The target was regulator of G-protein signaling 13-like isoform X1 from Malacalcyonacea: MRCNFLNHRGSHMGSRNSRVHSIENDRKRDVTHISPCCARWTLNFSANKQVAAGTFRPTSLEARQWATNFDALLADEYGLLIFEDFLKSQHCSENLSFWLDVEKYKKLKGEMRNFEARRIYESYISDKSPTEISIDSRARTSVEARMDQPNRDTFEEAQQQIYYLMKRDCLPRFLKSKQYQQLRCL

The starting design was a 63-residue minibinder: PLSPKLQQELRRILAAFGVVVRKKKPRAEAERIIARLARELRGARSAEQGRDIAFRLLEEYLE

Modelled complex:
């Protein structure tokens, strides 16, 4: 089986919504047709997940889709684990942590939303944080303007900038990593 | 012992919780609620678990 990187551009994701547009563009209705039912059945799908302590390894075909579908990587539990490990080795895992925290934040309301907004701000936006993310002044101003009464969109601009940063800069390097290559070539 | 990274994350959770509670409760009550979270966070083994504890306490005291 031949390993192949698609490093050029990938999908152009000028996404305004952090996940909705990207998900629709990258959603693969093209069912891989590798007989996933048979593969899952042969692997004792439910039992293997329990034996593997809840981890689920993607197929080589699923992993190859990440090269042109960053949203698929971000939606895959196993893919996130190895992408996070890779980002830690590059000293930029805060970008992924922020992105994921905002995804969970969007589902919150009331005082839980207020708490999480403050926590996210202090962890990633405050210029005093050791895990401050790289966003421009427009995104920073947009967050700060909403911190008194946080809403669903408080981090929208910042999250979009970080998504694009990861897709443009981090994903191509991840696709060359040993962690990804081992998975892709099996 | 907890990793330095986890300890820092739990401190941020406690600080963010304090900001929210102090806006909603009288000082003495707020400090009691914050102290309860600090005690429960001593048992947390991950930032996610620490956040879940904070959410539970927010629901209990601020709803």
């Amino acid at each position: 089986m031949r390993c192949n990187f698609l490093n050029h551009r990938g999908s152009h994701m000028g996404s305004r919504n952090s996940r909705v547009h990207s998900i629709e563009n990258d959603r693969k209705r093209d069912v891989t047709h590798i007989s996933p039912c048979c593969a899952r059945w042969t692997l004792n799908f439910s039992a293997n997940k329990q034996v593997a302590a809840g981890t689920f390894r993607p197929t080589s075909l699923e992993a190859r889709q990440w090269a042109t579908n960053f949203d698929a990587l971000l939606a895959d539990e196993y893919g996130l684990l190895i992408f996070e490990d890779f980002l830690k080795s590059q000293h930029c895992s805060e970008n992924l942590s922020f992105w994921l925290d905002v995804e969970k934040y969007k589902k919150l309301k009331g005082e839980m939303r207020n708490f999480e907004a403050r926590r996210i701000y202090e962890s990633y936006i405050s210029d005093k944080s050791p895990t401050e993310i790289s966003i421009d002044s427009r995104a920073r101003t947009s967050v700060e303007a909403r911190m008194d009464q946080p809403n669903r969109d408080t981090f929208e601009e910042a999250q979009q900038q970080i998504y694009y940063l990861m897709k443009r800069d981090c994903l191509p390097r991840f696709l060359k990593s040993k962690q990804y290559q081992q998975l892709r070539c099996l | 012992p907890l990793s330095p990274k986890l300890q820092q994350e739990l401190r941020r959770i406690l600080a963010a919780f304090g900001v929210v509670v102090r806006k909603k409760k009288p000082r003495a009550e707020a400090e009691r609620i914050i102290a309860r979270l600090a005690r429960e966070l001593r048992g947390a083994r991950s930032a996610e678990q620490g956040r879940d504890i904070a959410f539970r306490l927010l629901e209990e005291y601020l709803e």

The site centred on a helical stretch of the target from Glu111 to Ser123, with Leu108 and Pro130 in nearby loops. Here the nonpolar Met112 and Phe115 lay among charged residues, including Glu116, Arg118 and Arg119. The binder met this surface with helices 1 and 3. Throughout, residues numbered above 100 belong to the target, and all mutations are in the binder. Both the structures and the binding outcomes were computed, and none was measured.

## Candidate 1: V19Y and R51N

Val19, in helix 1, touched the target's Arg118. Arg51, in helix 3, rested against Phe115 and Arg119 and formed salt bridges with Asp101 and Glu116, while lying near the positive charges of Lys104 and Arg119. The double mutant scored far below the starting design. It could not be placed reliably on the target, and neither mutation could be blamed separately.

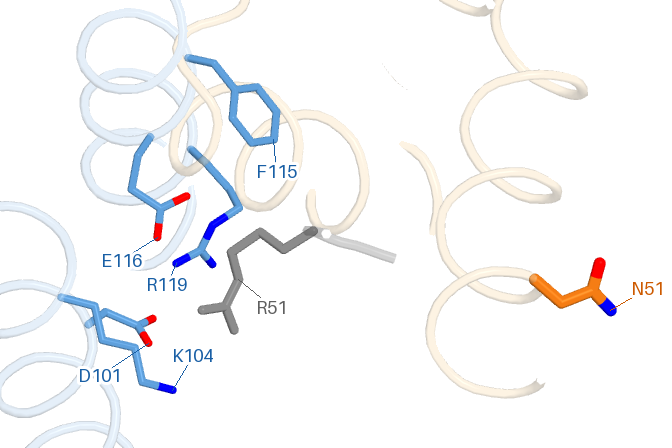
R51N laid onto the earlier pose, with the old side chain gray, the new one orange, and target residues including Phe115, Glu116 and Arg119 blue. The close-ups each come from a single predicted structure, whose polar contacts are dashed; the discussion ignores those that don't recur across predictions.

## Candidate 2: F55V

Phe55, in helix 3, lay against the target's Leu108, Met112 and Phe115. With valine there, the design was predicted to bind much more weakly. No dependable complex emerged, but valine was probably too short to cover this hydrophobic patch.

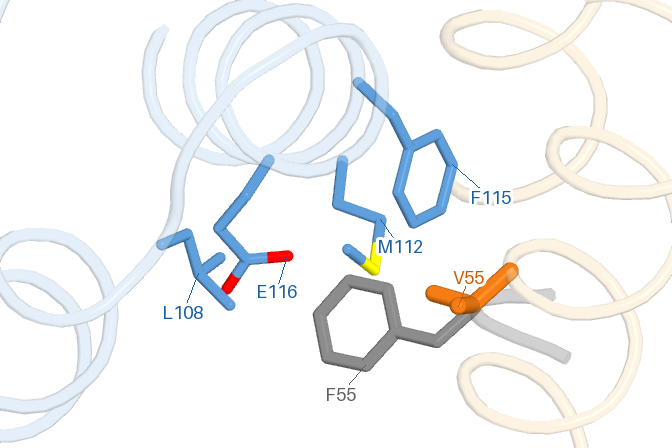
F55V beside target Leu108, Met112, Phe115 and Glu116.

## Candidate 3: V19Y and R51K

Tyrosine again replaced Val19 beside the target's Arg118, while lysine replaced the salt-bridging Arg51. This pair scored far below the start. Its placement was uncertain, showing only that a positive charge at position 51 was not enough alongside Tyr19.

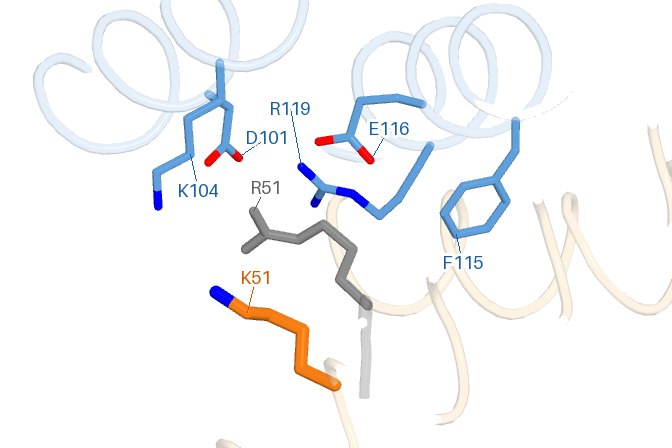
R51K laid onto the earlier pose, near target Asp101, Lys104, Glu116 and Arg119.

## Candidate 4: V20N

Val20, in helix 1, nestled against the target's Glu111, Asn114 and Phe115. Predicted binding became far weaker with asparagine. The model gave no trustworthy arrangement, although a polar amide plausibly suited the neighbouring aromatic ring less well than valine's methyl groups.

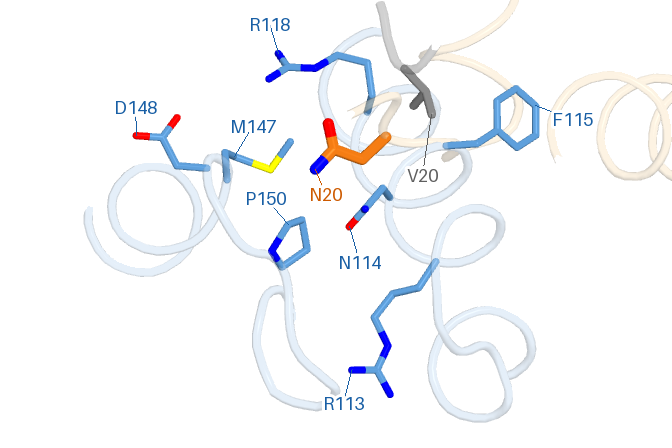
V20N laid onto the earlier pose, near target Asn114, Phe115 and Arg118.

## Candidate 5: V19Y and L62V

This candidate changed Val19, next to the target's Arg118, and Leu62, which touched Glu111 from the end of helix 3. It scored far below the start, with no reliable contacts to inspect. Tyr19 came under suspicion as the feature shared with candidates 1 and 3, but none of them isolated it.

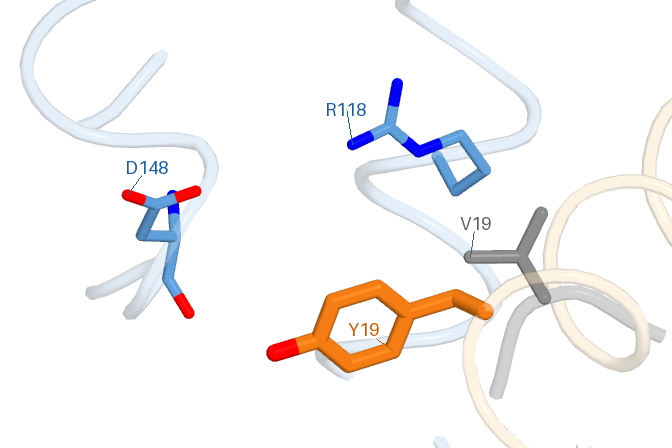
V19Y laid onto the earlier pose, with target Arg118 and Asp148.

## Candidate 6: F17M

Phe17, in helix 1, met the ring of the target's Phe115. The methionine variant was predicted to bind far more weakly. Its position remained unsettled, but a flexible chain may have been a poor substitute for a rigid aromatic partner.

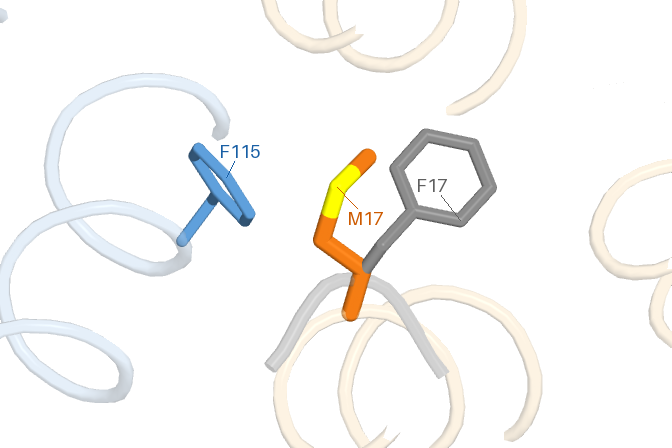
F17M laid onto the earlier pose, beside target Phe115.

## Candidate 7: R51M

Arg51 was now changed alone, giving up its salt bridges to the target's Asp101 and Glu116 along with its charge near Lys104 and Arg119. The candidate scored far above the start and became the working design. Met51 kept the contacts with Phe115 and Arg119, although the binder's Ile13 lost touch with Arg119. Repulsion and the cost of partly burying a charge had probably outweighed the salt bridges, and methionine offered a long side chain with neither penalty.

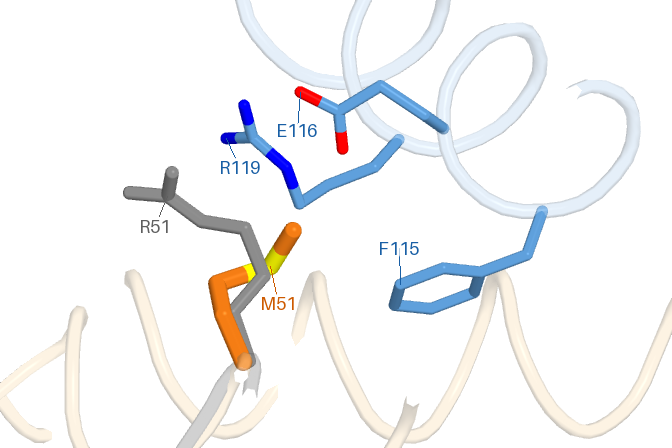
R51M with the old binder laid onto the new pose, near target Phe115, Glu116 and Arg119.

## Candidate 8: L58W

Leu58, in helix 3, sat against the target's Met112 and Phe115. Tryptophan put the score far below that of the working design. No convincing complex was predicted, perhaps because the bulky indole did not fit.

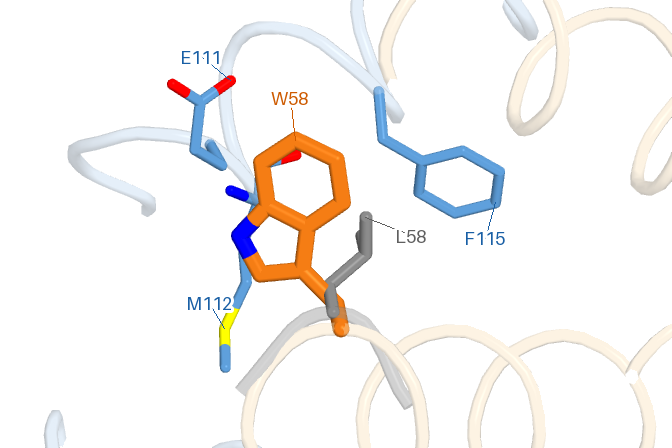
L58W laid onto the earlier pose, with target Glu111, Met112 and Phe115.

## Candidate 9: L58F

A smaller aromatic residue next replaced Leu58 against the target's Met112 and Phe115. It too was predicted to bind much more weakly, and its placement was unreliable. Since phenylalanine is also hydrophobic, size or shape was the likelier difficulty.

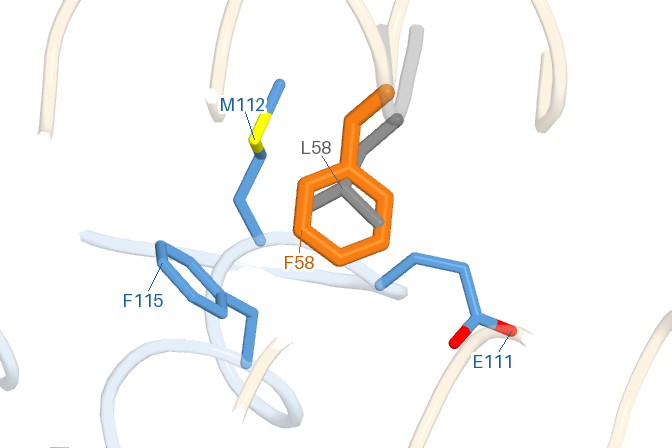
L58F beside target Glu111, Met112 and Phe115.

## Candidate 10: V20N

Val20, the neighbour of the target's Glu111, Asn114 and Phe115, became asparagine again, now with Met51 present. The result scored far below the working design. Asn20 hydrogen-bonded to the backbone of Asn114 and touched that residue and Phe115, but no longer Glu111. The bond apparently did not repay the lost nonpolar packing and the cost of stripping water from the amide.

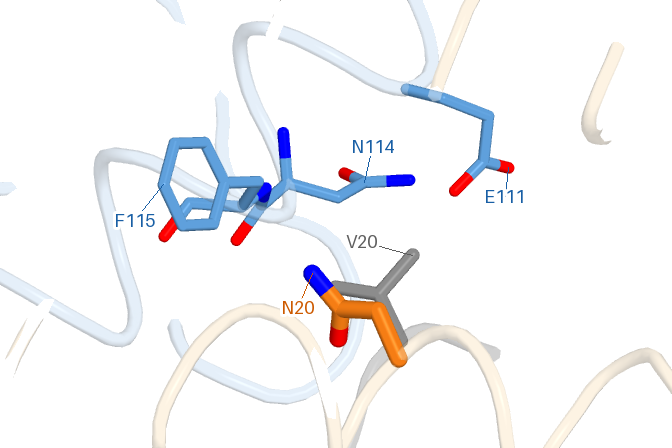
V20N with target Glu111, Asn114 and Phe115.

## Candidate 11: L6T and A15G

Neither Leu6 nor Ala15, both in helix 1, made lasting contact with the target. The double mutant was predicted to bind more tightly, and both mutations were carried forward. The binder shifted, yet Thr6 and Gly15 also lacked steady partners. The contacts therefore did not explain the gain, and neither mutation could be credited alone.

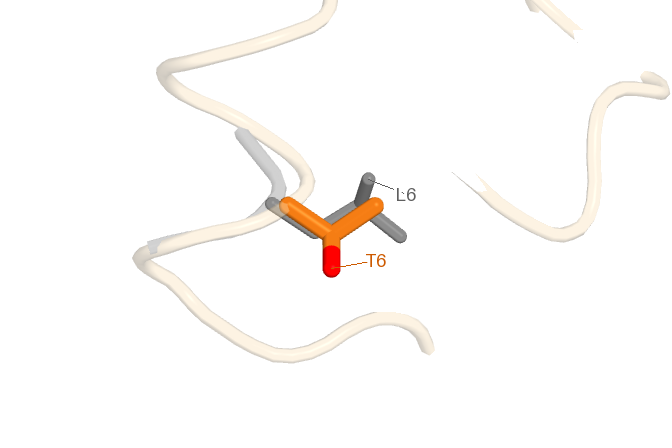
L6T, with no target residue close enough to be drawn.

## Candidate 12: R12I

In the working design, Arg12 of helix 1 touched the target's Ser123 and hydrogen-bonded to Ser129. The isoleucine variant scored above that design and replaced it. The binder moved again, and Ile12 lay against Arg119, Glu122 and Pro130. The proline ring and the carbon stems of the charged residues probably offered a good surface for a nonpolar side chain.

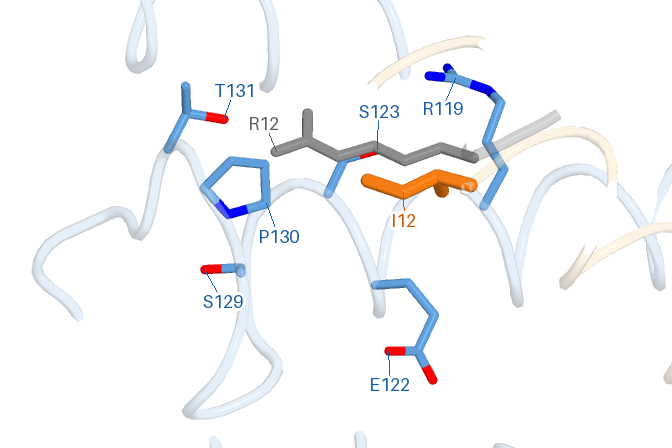
R12I among target Arg119, Glu122, Ser123, Ser129 and Pro130.

## Candidate 13: E59L

Glu59, in helix 3, only grazed the target's Met112. Leucine left the score essentially unchanged and was not kept. Leu59 did settle against Met112, so an added hydrophobic contact brought no clear predicted benefit here.

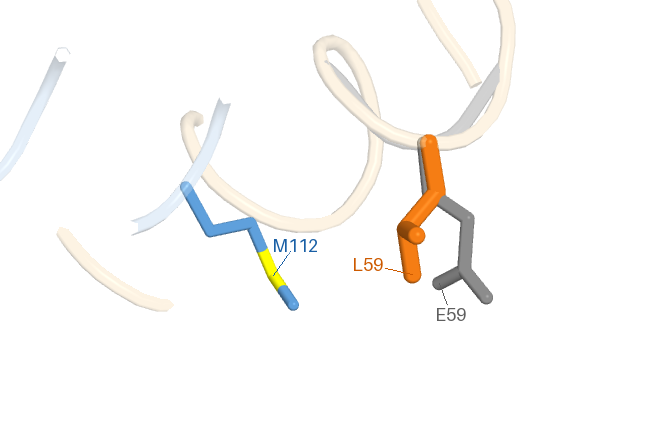
E59L beside target Met112.

## Candidate 14: A16I

Ala16, in helix 1, was tucked against the target's Phe115, Arg118 and Arg119. With isoleucine, predicted binding was far weaker. Ile16 kept those neighbours and reached Glu122, and the binder shifted so that its Lys5 met Thr131. However, Ile12 lost Arg119 and Pro130, and Ile13 lost Phe115. The larger side chain seemed to have levered helix 1 out of its seat.

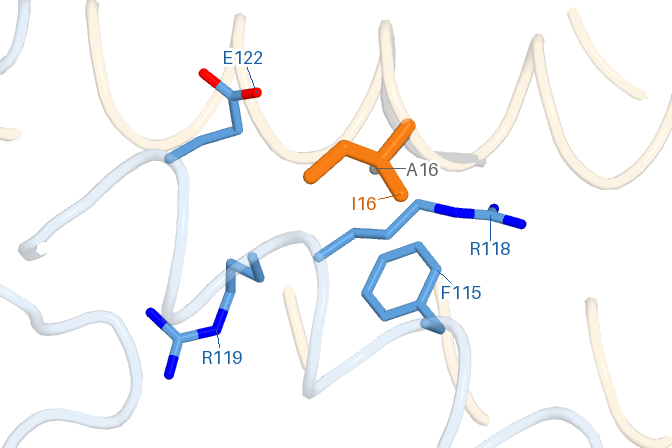
A16I with the old binder laid onto the new pose, near target Phe115, Arg118, Arg119 and Glu122.

## Candidate 15: L58Y

By this stage Leu58 touched only Phe115 on the target. Tyrosine scored far below the working design. Tyr58 retained that contact and hydrogen-bonded to the backbone and side chain of Glu111, but the binder moved, parting Ile12 from Pro130, Ile13 from Phe115, and Val20 from Glu111. As with tryptophan and phenylalanine, the ring was probably too bulky for this position.

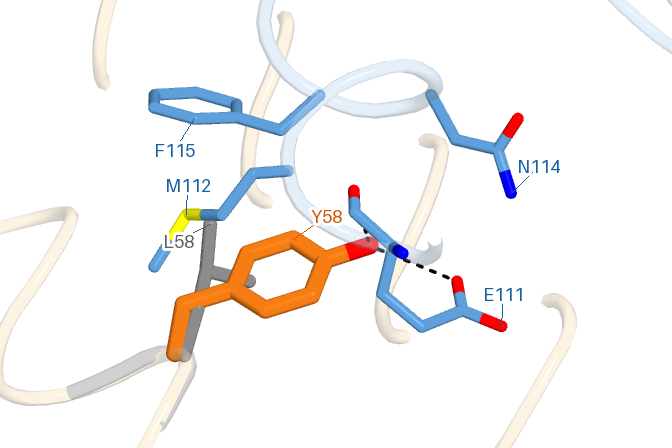
L58Y with the old binder laid onto the new pose, near target Glu111, Met112, Asn114 and Phe115.

## Candidate 16: I12L and F17I

Ile12 lay against the target's Arg119, Glu122 and Pro130, and Phe17 against Phe115. With both changed, the design was predicted to bind more weakly. Leu12 kept Glu122 but traded its other partners for Ser123, while Ile17 still touched Phe115. The altered fit at position 12, the missing ring at 17, or both could have been responsible.

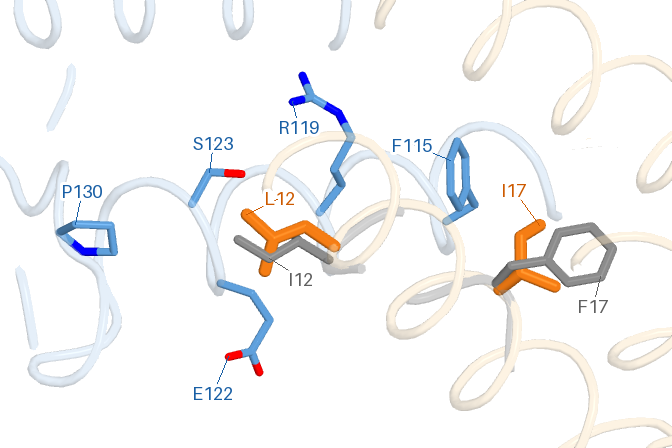
I12L and F17I with target Phe115, Arg119, Glu122, Ser123 and Pro130.

## Candidate 17: I12D

Aspartate took the place of Ile12 beside the target's Arg119, Glu122 and Pro130. This candidate scored below the working design. In a shifted complex, Asp12 hydrogen-bonded to Ser123 but retained none of isoleucine's packing. That loss, possibly with repulsion from Glu122, was the likely cause.

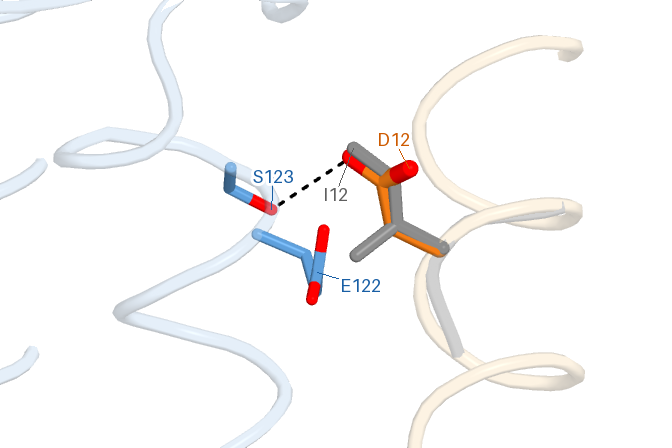
I12D with the old binder laid onto the new pose, near target Glu122 and Ser123.

## The final design

Candidate 12, carrying L6T, R12I, A15G and R51M, was the best overall and scored far above the start, with a confidently predicted interface: PLSPKTQQELRIILGAFGVVVRKKKPRAEAERIIARLARELRGARSAEQGMDIAFRLLEEYLE

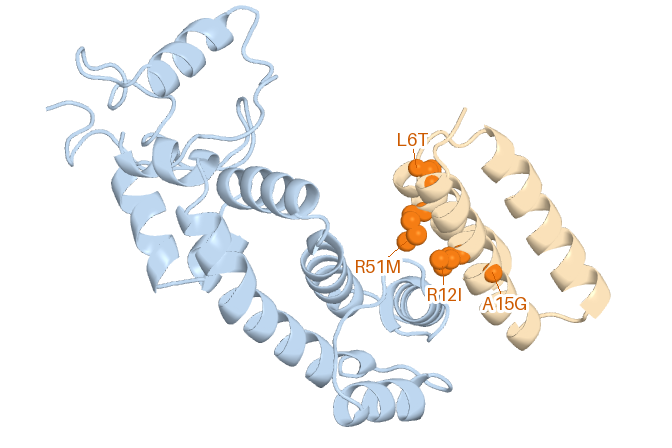
The final complex, with the target pale blue, the binder pale orange, and the side chains changed from the start as orange spheres.

The predictions favored a binder that surrounded the target's Phe115 with nonpolar side chains: Ile13, Ala16, Phe17 and Val20 from helix 1, and Met51, Ala54, Phe55 and Leu58 from helix 3. Around this core, Gln8 and Ile12 met the target's Pro130, Val19 met Arg118, and Leu62 and the salt-bridging Lys24 met Glu111.

Each tested core position had its own preference: uncharged methionine over arginine at 51, phenylalanine at 17 and 55, small alanine at 16, valine at 20 and leucine at 58. At position 12, isoleucine was favored over arginine or aspartate. Thr6 and Gly15 were supported only as a pair, and Tyr19 remained suspect. The predictions argued against extra bulk at 16, aromatic rings at 58 and a polar amide at 20, even where the replacement gained a contact or a hydrogen bond.